# Redesigning a minibinder against a fungal cyclin

The target was a fungal cyclin: MHNNILSFHGRNVPAISLDAYFARILKYCPATNEVFLSLLVYFDRIAQRANSLSPQNEPIFILDSYNIHRLVIAGVTVASKFFSDIFYKNSRYAKVGGLPLDELNHLELQFLLLNDFELAISVQELKQYGDLLVKHYNSQHS

The starting design was an 84-residue minibinder: SEESKKKVKQAAEKLEEAAERFFENNDDDDDDDDDDELLKEYLEALLEAFGEYIKNNPKLDEETKIRTARYGLRTAKSILEDHQ

Predicted starting complex, target first:
């Protein structure tokens, strides 16, 4: 579990902002809202599994500037292939994500292992995360 | 069951080992025959891991089983096409 999580930790903080990274993904590897909502579900599942195994007061899965870009592109790769009728080759996800192809393939594998191959997300679960996202957005713009 | 979880875990470990051999040897070895064999081993282990997951989770509905198998096939095809 911990070594699988460390695979997403880069040596450097990427210069590209997360907003710009999402925009690049949407432009060159367009994905549906379902794909992006599924990332929230997958990350939360990984966090729950990993942090339940850690010593008290020391969570082992924390999203930060060192891992979020890799987690996003790996998650989009997995979710697009699972949910969408339209998907792209891993070489395209790697290029858009700014990673060597072999690294993306490795990250995809690690993402699958961290989720125990459990890729399905119910409609109810997606709706719950979508509602929380809208509620959060409204609270920041009120 | 615990036996079912163990079978999926064993397939996942096999997949990690095959992935390690395939990914770690790509840059230092330009022998296409070795790369093809390691690729074959990785793709077989990948498909086996998804097969064991589906087999050992009988509560999955049929749509979920189909989508899970489809993901495995889409990934194997993508990796194969990118290698060639």
């Amino acid at each position: 579990m911990h070594n699988n999580i460390l695979s997403f930790h880069g040596r450097n903080v990427p210069a590209i902002s997360l907003d710009a990274y999402f925009a690049r993904i949407l432009k060159y590897c367009p994905a549906t809202n379902e794909v992006f909502l599924s990332l929230l579900v997958y990350f939360d599942r990984i966090a729950q599994r990993a942090n339940s195994l850690s010593p008290q007061n020391e969570p082992i899965f924390i999203l930060d500037s060192y891992n979020i870009h890799r987690l996003v592109i790996a998650g989009v790769t997995v979710a697009s292939k699972f949910f969408s009728d339209i998907f792209y080759k891993n070489s395209r996800y790697a290029k858009v994500g700014g990673l060597p192809l072999d690294e993306l393939n490795h990250l995809e594998l690690q993402f699958l292992l961290l989720n125990d191959f459990e890729l399905a997300i119910s409609v109810q679960e997606l709706k719950q995360y979508g509602d929380l996202l809208v509620k959060h957005y409204n609270s920041q713009h009120s | 069951s615990e036996e079912s979880k163990k079978k999926v875990k064993q397939a996942a470990e096999k997949l990690e080992e095959a992935a390690e051999r395939f990914f770690e040897n790509n840059d230092d070895d330009d022998d296409d025959d070795d790369d093809d064999e390691l690729l074959k081993e990785y793709l077989e282990a990948l498909l086996e891991a998804f097969g064991e997951y589906i087999k050992n989770n009988p509560k999955l509905d049929e749509e979920t089983k189909i989508r899970t198998a489809r993901y495995g096939l889409r990934t194997a095809k993508s990796i194969l096409e990118d290698h060639q």

The site on the cyclin combined hydrophobic side chains, including F82, L109, L112 and F117, with charged ones such as K81, D85, D102 and E108. All three binder helices touched it. Each candidate added substitutions to the baseline, the best design up to that point. Every structure and outcome here was computed, and no affinity was measured.

Candidate 1. The binder was modified through N26→K + T75→N, and its predicted affinity rose sharply. On helix 1, K26 replaced a hydrogen bond to target D102 with a salt bridge. On helix 3, N75 gave up threonine's hydrogen bonds to target K81 and E108 and only grazed them. Elsewhere, binder Y42 settled against target L109, and binder S78 gained a hydrogen bond to target N90. Neither substitution could be credited alone, and both entered the baseline.

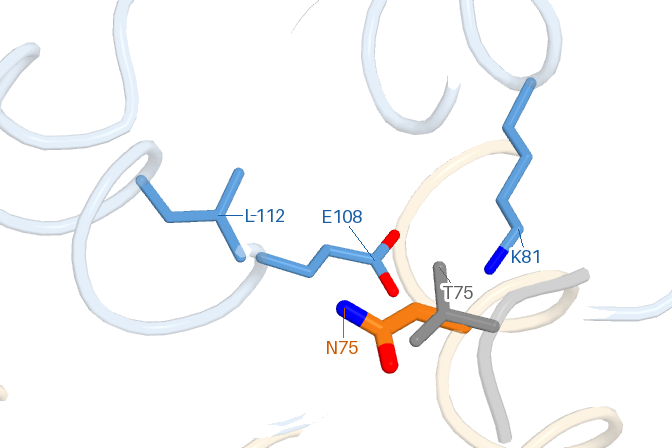
T75→N beside target K81, E108 and L112, with the old side chain gray, the new one orange and the target's residues blue. These views use one predicted model apiece and draw its polar contacts as dashes; a bond that most other predictions lack is treated as absent in the text.

Candidate 2. Following E48→D + N75→T + E81→D, the complex was predicted to be far less stable. The two shortened acids had little or no target contact before or after. T75 recovered its hydrogen bonds to target K81 and E108, but the newly gained contacts of binder Y42 and S78 disappeared. Threonine's local bonds may have come at the expense of the wider fit.

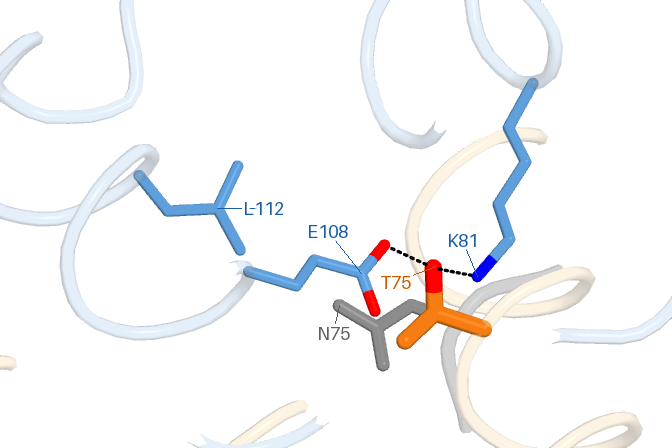
N75→T with target K81, E108 and L112.

Candidate 3. The thing to know about V8→L + K26→D is that it weakened the predicted interaction. On helix 1, the longer L8 rested on target F117, which valine had only brushed. D26, however, lost contact with target D102, plausibly because the two negative charges repelled. The salt bridge from binder R70 to target D85 also went.

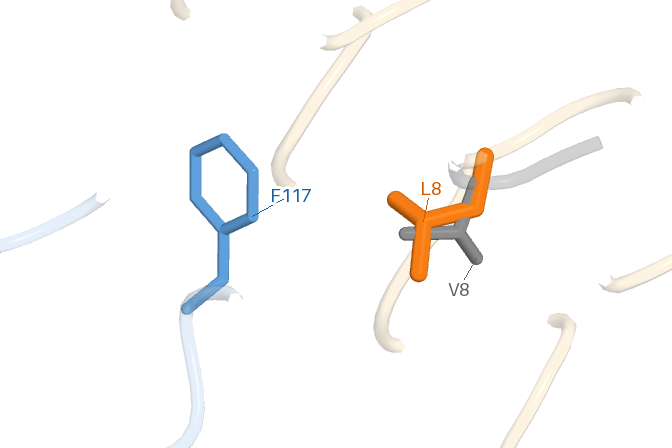
V8→L beside target F117.

Candidate 4. T64→M + T68→M + R70→Y on this target: a severe predicted impairment. No reliable bound arrangement emerged, so the new contacts were unknown. In the baseline, these helix 3 threonines lay by target A120 and F82, while R70 bonded to the target's F82 backbone and paired with its D85. Tyrosine could not supply that positive charge, and the methionines may have crowded the surface.

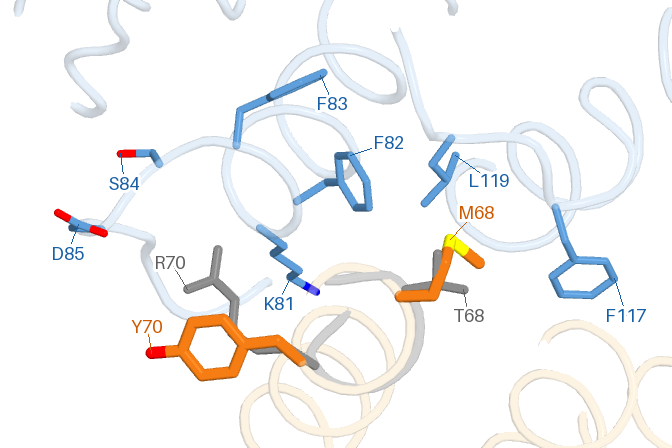
R70→Y and T68→M near target F82, D85, F117 and L119.

Candidate 5. Introduced into this binder, K6→E + T68→Y was a large setback for predicted binding. Position 6 stayed out of the interface. Where T68 had skimmed target F82, Y68 pressed against target F82 and L119 and hydrogen-bonded to the backbone of F117 and L119. Only the bond from binder E16 to target N4 was lost, so the contacts did not explain a drop this large.

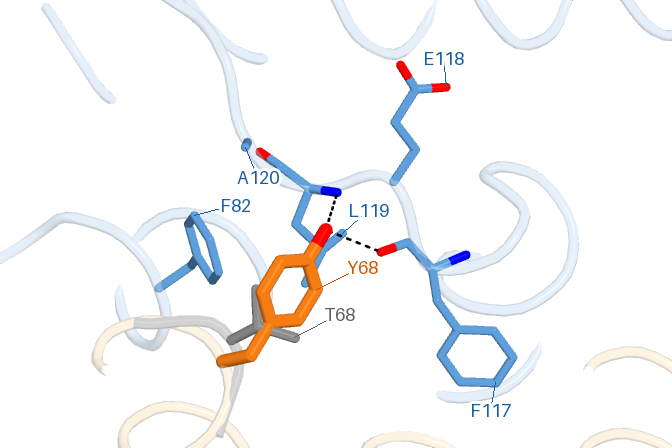
T68→Y among target F82, F117 and L119.

Candidate 6. Computationally, the binder carrying K26→L + E48→D + F50→T bound comparably to the baseline, which was kept. L26 still touched target D102 without a salt bridge, and D48 made no lasting contact. On helix 2, T50 gave up most of phenylalanine's packing against target L112 and F117. Binder S78 moved a hydrogen bond from target N90 to K81. Apparently neither the lysine nor the ring was essential in this combination.

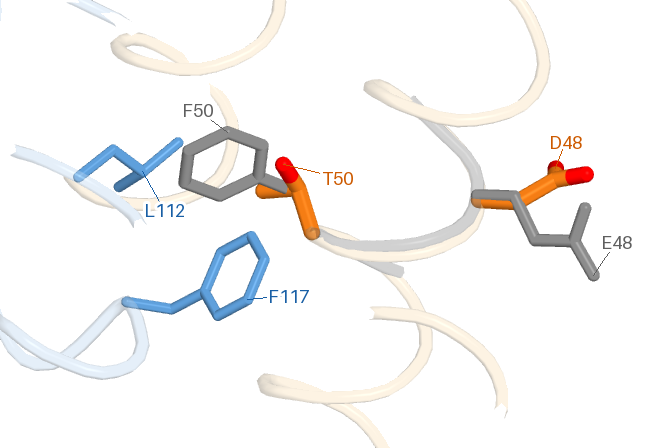
F50→T and E48→D, shown with target L112 and F117.

Candidate 7. With L15→M + Y42→S + S78→N, the binder's predicted affinity fell steeply, and its position on the target was uncertain. Binder L15 had lain against target L109 and F117, Y42 against L109, and S78 had bonded to target N90. Lost hydrophobic cover or a poor fit for the larger N78 could have been responsible.

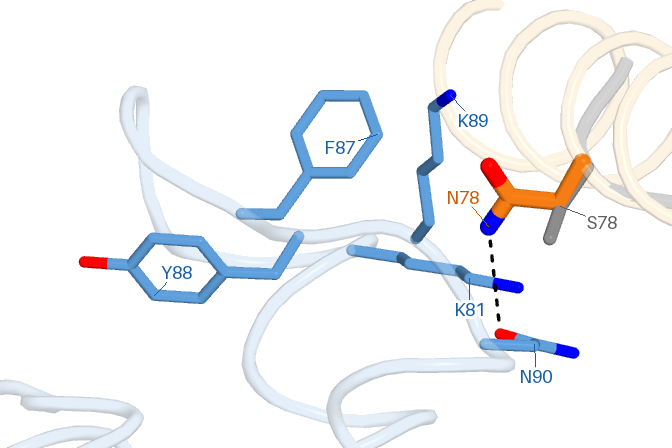
S78→N near target K81, F87, K89 and N90.

Candidate 8. Following K26→N + T68→Y + D82→Q, the modelled complex was much less stable. N26 let go of target D102, while Q82 stayed on target L101 and added a hydrogen bond to N105. Y68 again bonded extensively to the target's loop backbone, but binder A12, R70 and Y71 lost contacts with target F117, F82 and L119, respectively. Both candidates with Y68 fared badly, suggesting that the bulky ring cost more than it contributed.

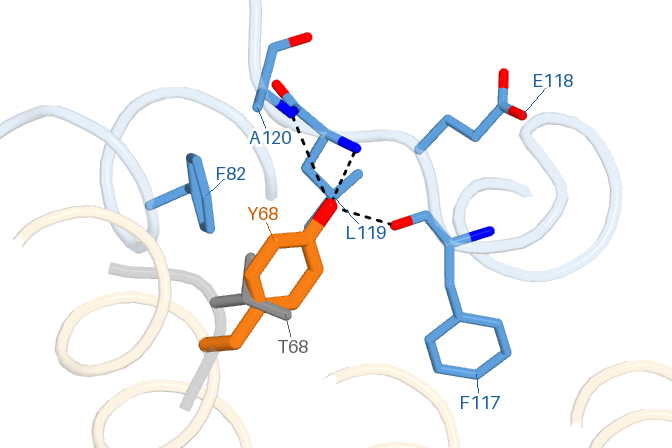
T68→Y with target F82, F117, L119 and A120.

Candidate 9. What A12→T + A49→L + N75→K did was greatly weaken the predicted interaction, leaving no trustworthy model of the complex. Both binder alanines had sat against target F117, where larger side chains may not have fitted. K75 also put a positive charge at a position near target K81, a possible source of repulsion despite the nearby E108.

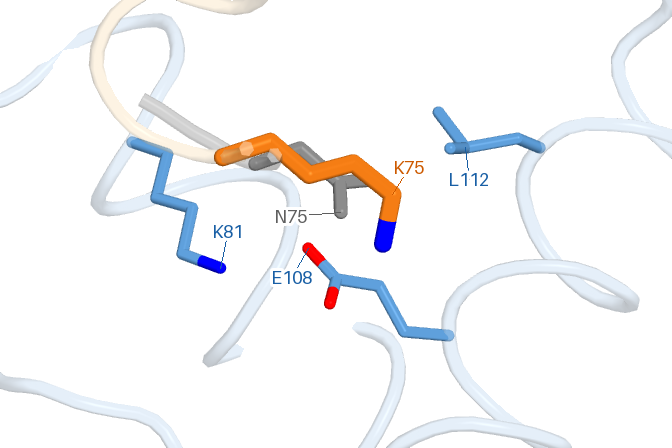
N75→K beside target K81, E108 and L112.

Candidate 10. R70→H + R74→Y on the cyclin: a major impairment, by prediction. H70 lost both the hydrogen bond to the target's F82 backbone and the salt bridge to D85. Y74 still leaned on target K81 and F87 but no longer bonded to the backbone of K81 and S84. The rings probably could not match arginine's long reach and multiple hydrogen-bond donors.

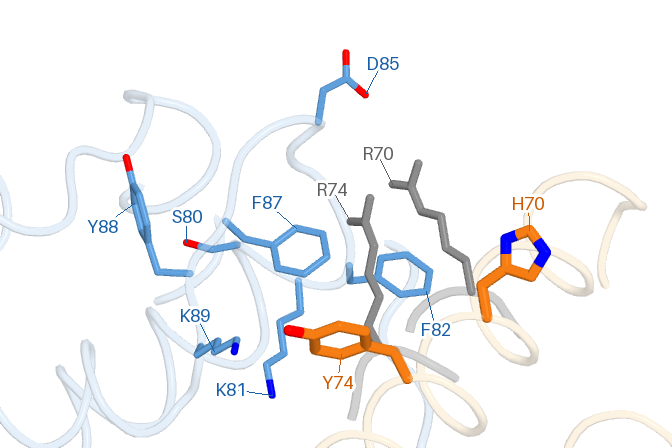
R74→Y and R70→H facing target K81, F82, D85 and F87.

Candidate 11. In this binder, Y53→I + S78→D was a heavy setback for computed binding, and the complex could not be modelled with confidence. Isoleucine removed the helix 2 ring that had covered target F117 and E118. Aspartate put a charge where a small, neutral serine had bonded to target N90. Either change could have done the damage.

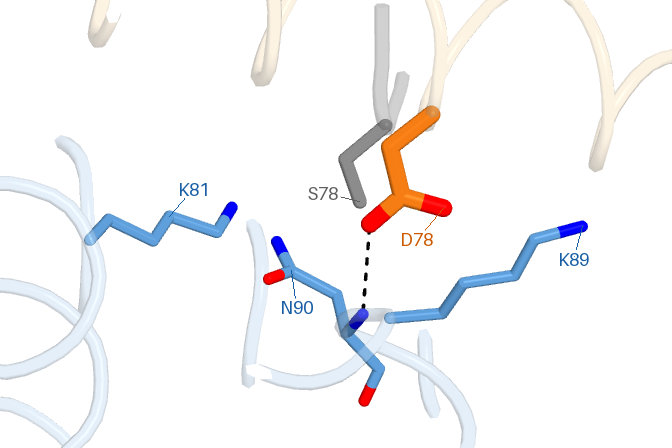
S78→D with target K81, K89 and N90.

Candidate 12. The binder carrying E16→N + K26→N + F50→I was computed to bind about as well as the baseline, and did not replace it. N16 lost the hydrogen bond to target N4 but stayed against L113, and N26 hydrogen-bonded to target D102. I50 kept target F117 while losing L112. Binder V8 now reached F117 too, perhaps offsetting those losses.

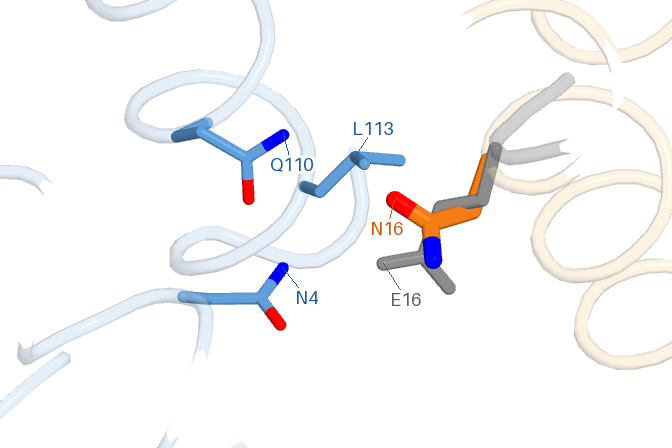
E16→N near target N4, Q110 and L113.

Candidate 13. The binder was altered through R67→V + N75→R, and its expected affinity dropped a long way. V67 still touched target F82 but could not make arginine's hydrogen bonds to the backbone of F82 and F83. R75 gained a salt bridge to target E108 and a bond to the N105 backbone, yet sat close to the positive K81. The lost bonds, that repulsion or both may have outweighed the gains.

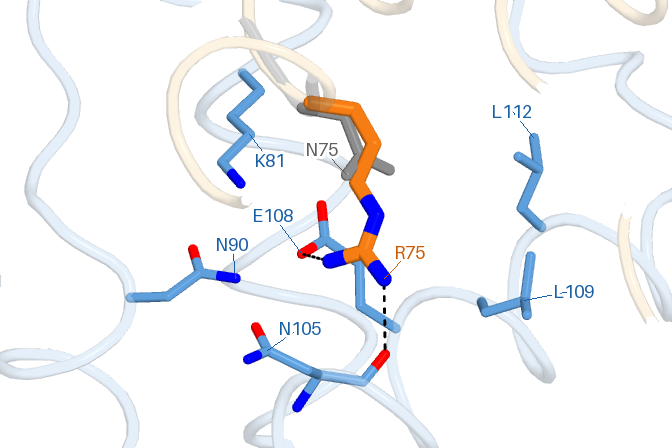
N75→R among target K81, N105 and E108.

Candidate 14. After F23→V + S78→L, the predicted complex was far less stable. On helix 1, V23 no longer reached target N105 and H106. L78 traded the hydrogen bond to target N90 for packing against K81, F87 and K89, while binder R74 stopped packing against K81. Leucine may have been too bulky for this spot.

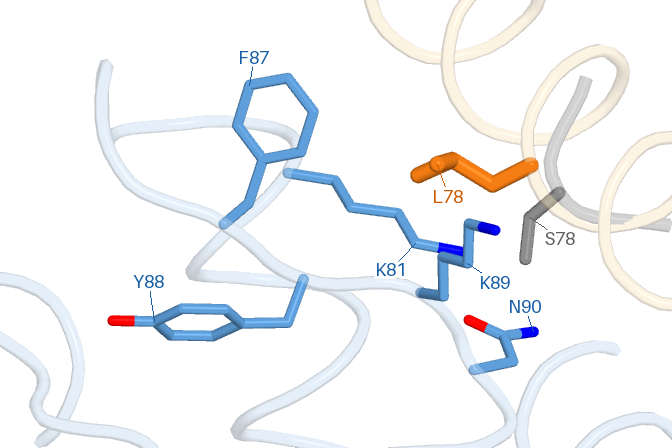
S78→L beside target K81, F87, K89 and N90.

Candidate 15. The thing to know about L15→I + F50→Q + S78→T is that it badly weakened the modelled interaction. I15 kept leucine's partners, and the polar Q50 touched target F117 but not L112. T78 bonded to target K81 in place of N90 and packed much as L78 had, while binder R70 lost its salt bridge to target D85. Since position 50 had tolerated other changes, extra bulk at 78 was a reasonable suspect, though glutamine's polarity might also have hurt.

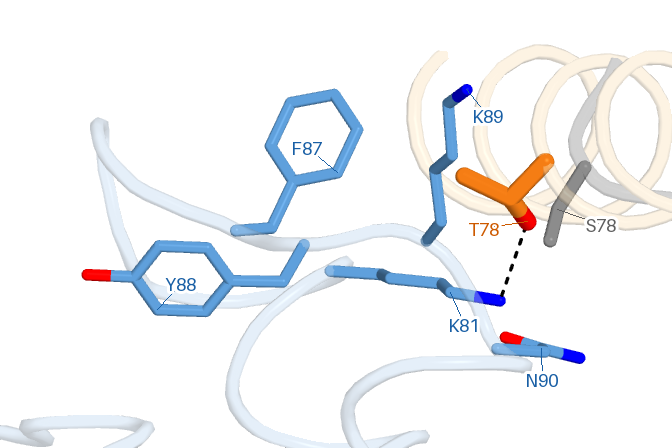
S78→T with target K81, F87, K89 and N90.

Candidate 16. Computationally, the binder carrying F23→Q + I66→R + I79→L bound more favorably than the baseline, and all three substitutions were kept. Q23 exchanged phenylalanine's packing against target N105 and H106 for a hydrogen bond to D102, plausibly a better match for this polar patch. Position 66 stayed clear of the target, and L79 touched N105 as isoleucine had. Binder R74 and D82 gained hydrogen bonds to the target's D85 backbone and S91, respectively, and binder V8 met target F117, although Y42 left L109. No single substitution could claim the gain.

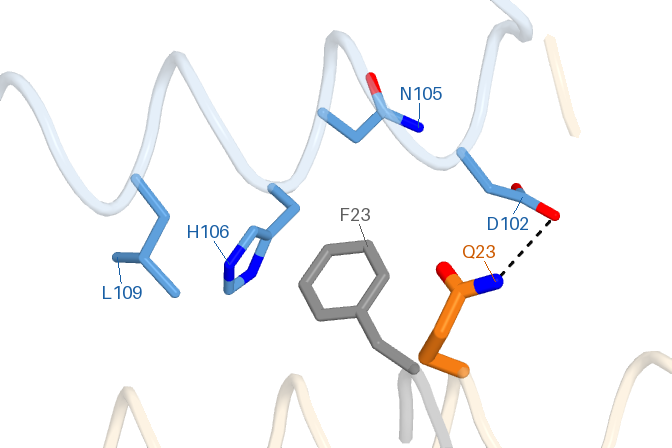
F23→Q near target D102, N105, H106 and L109.

The best design overall was candidate 16, which carried F23→Q + N26→K + I66→R + T75→N + I79→L and was predicted to bind far better than the start. Its sequence was: SEESKKKVKQAAEKLEEAAERFQENKDDDDDDDDDDELLKEYLEALLEAFGEYIKNNPKLDEETKRRTARYGLRNAKSLLEDHQ

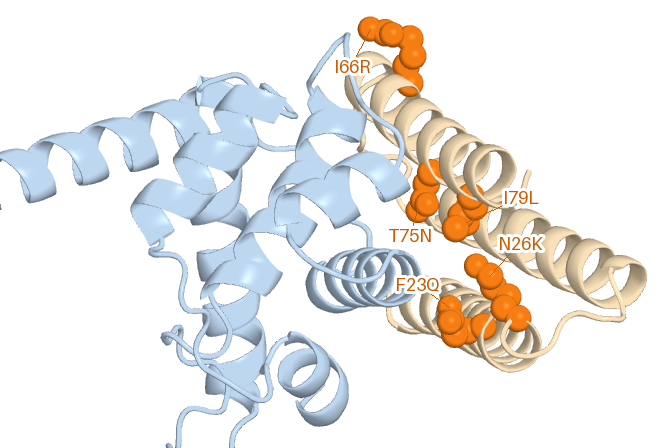
The whole final complex, with the target pale blue, the binder pale orange and the side chains that differ from the start as orange spheres.

The predictions favored a binder that laid helix 3 along the target's K81 to S91 stretch. Arginines at binder positions 70 and 74 hydrogen-bonded to the target backbone, with R70 also pairing with target D85, and R67 rested on target F82. Binder Y71, never varied, packed among target V78, F82, L112 and L119 and bonded to E108. Further along, a small serine at 78 and a neutral asparagine at 75 featured in the best designs, and binder D82 bonded to target S91.

Helices 1 and 2 surrounded target F117 with the hydrophobic V8, A12, L15, A49, F50 and Y53, of which position 50 tolerated some smaller side chains. Near target D102, the favored design offered a hydrogen-bond donor at 23 and a lysine at 26, although neutral residues could also serve at 26.

The predictions disfavored designs that replaced the arginines at 67, 70 or 74, enlarged 68, 78 or the alanines against target F117, or placed a positive charge at 75 or a negative one at 26. Because those substitutions always came with others, each warning remains an inference.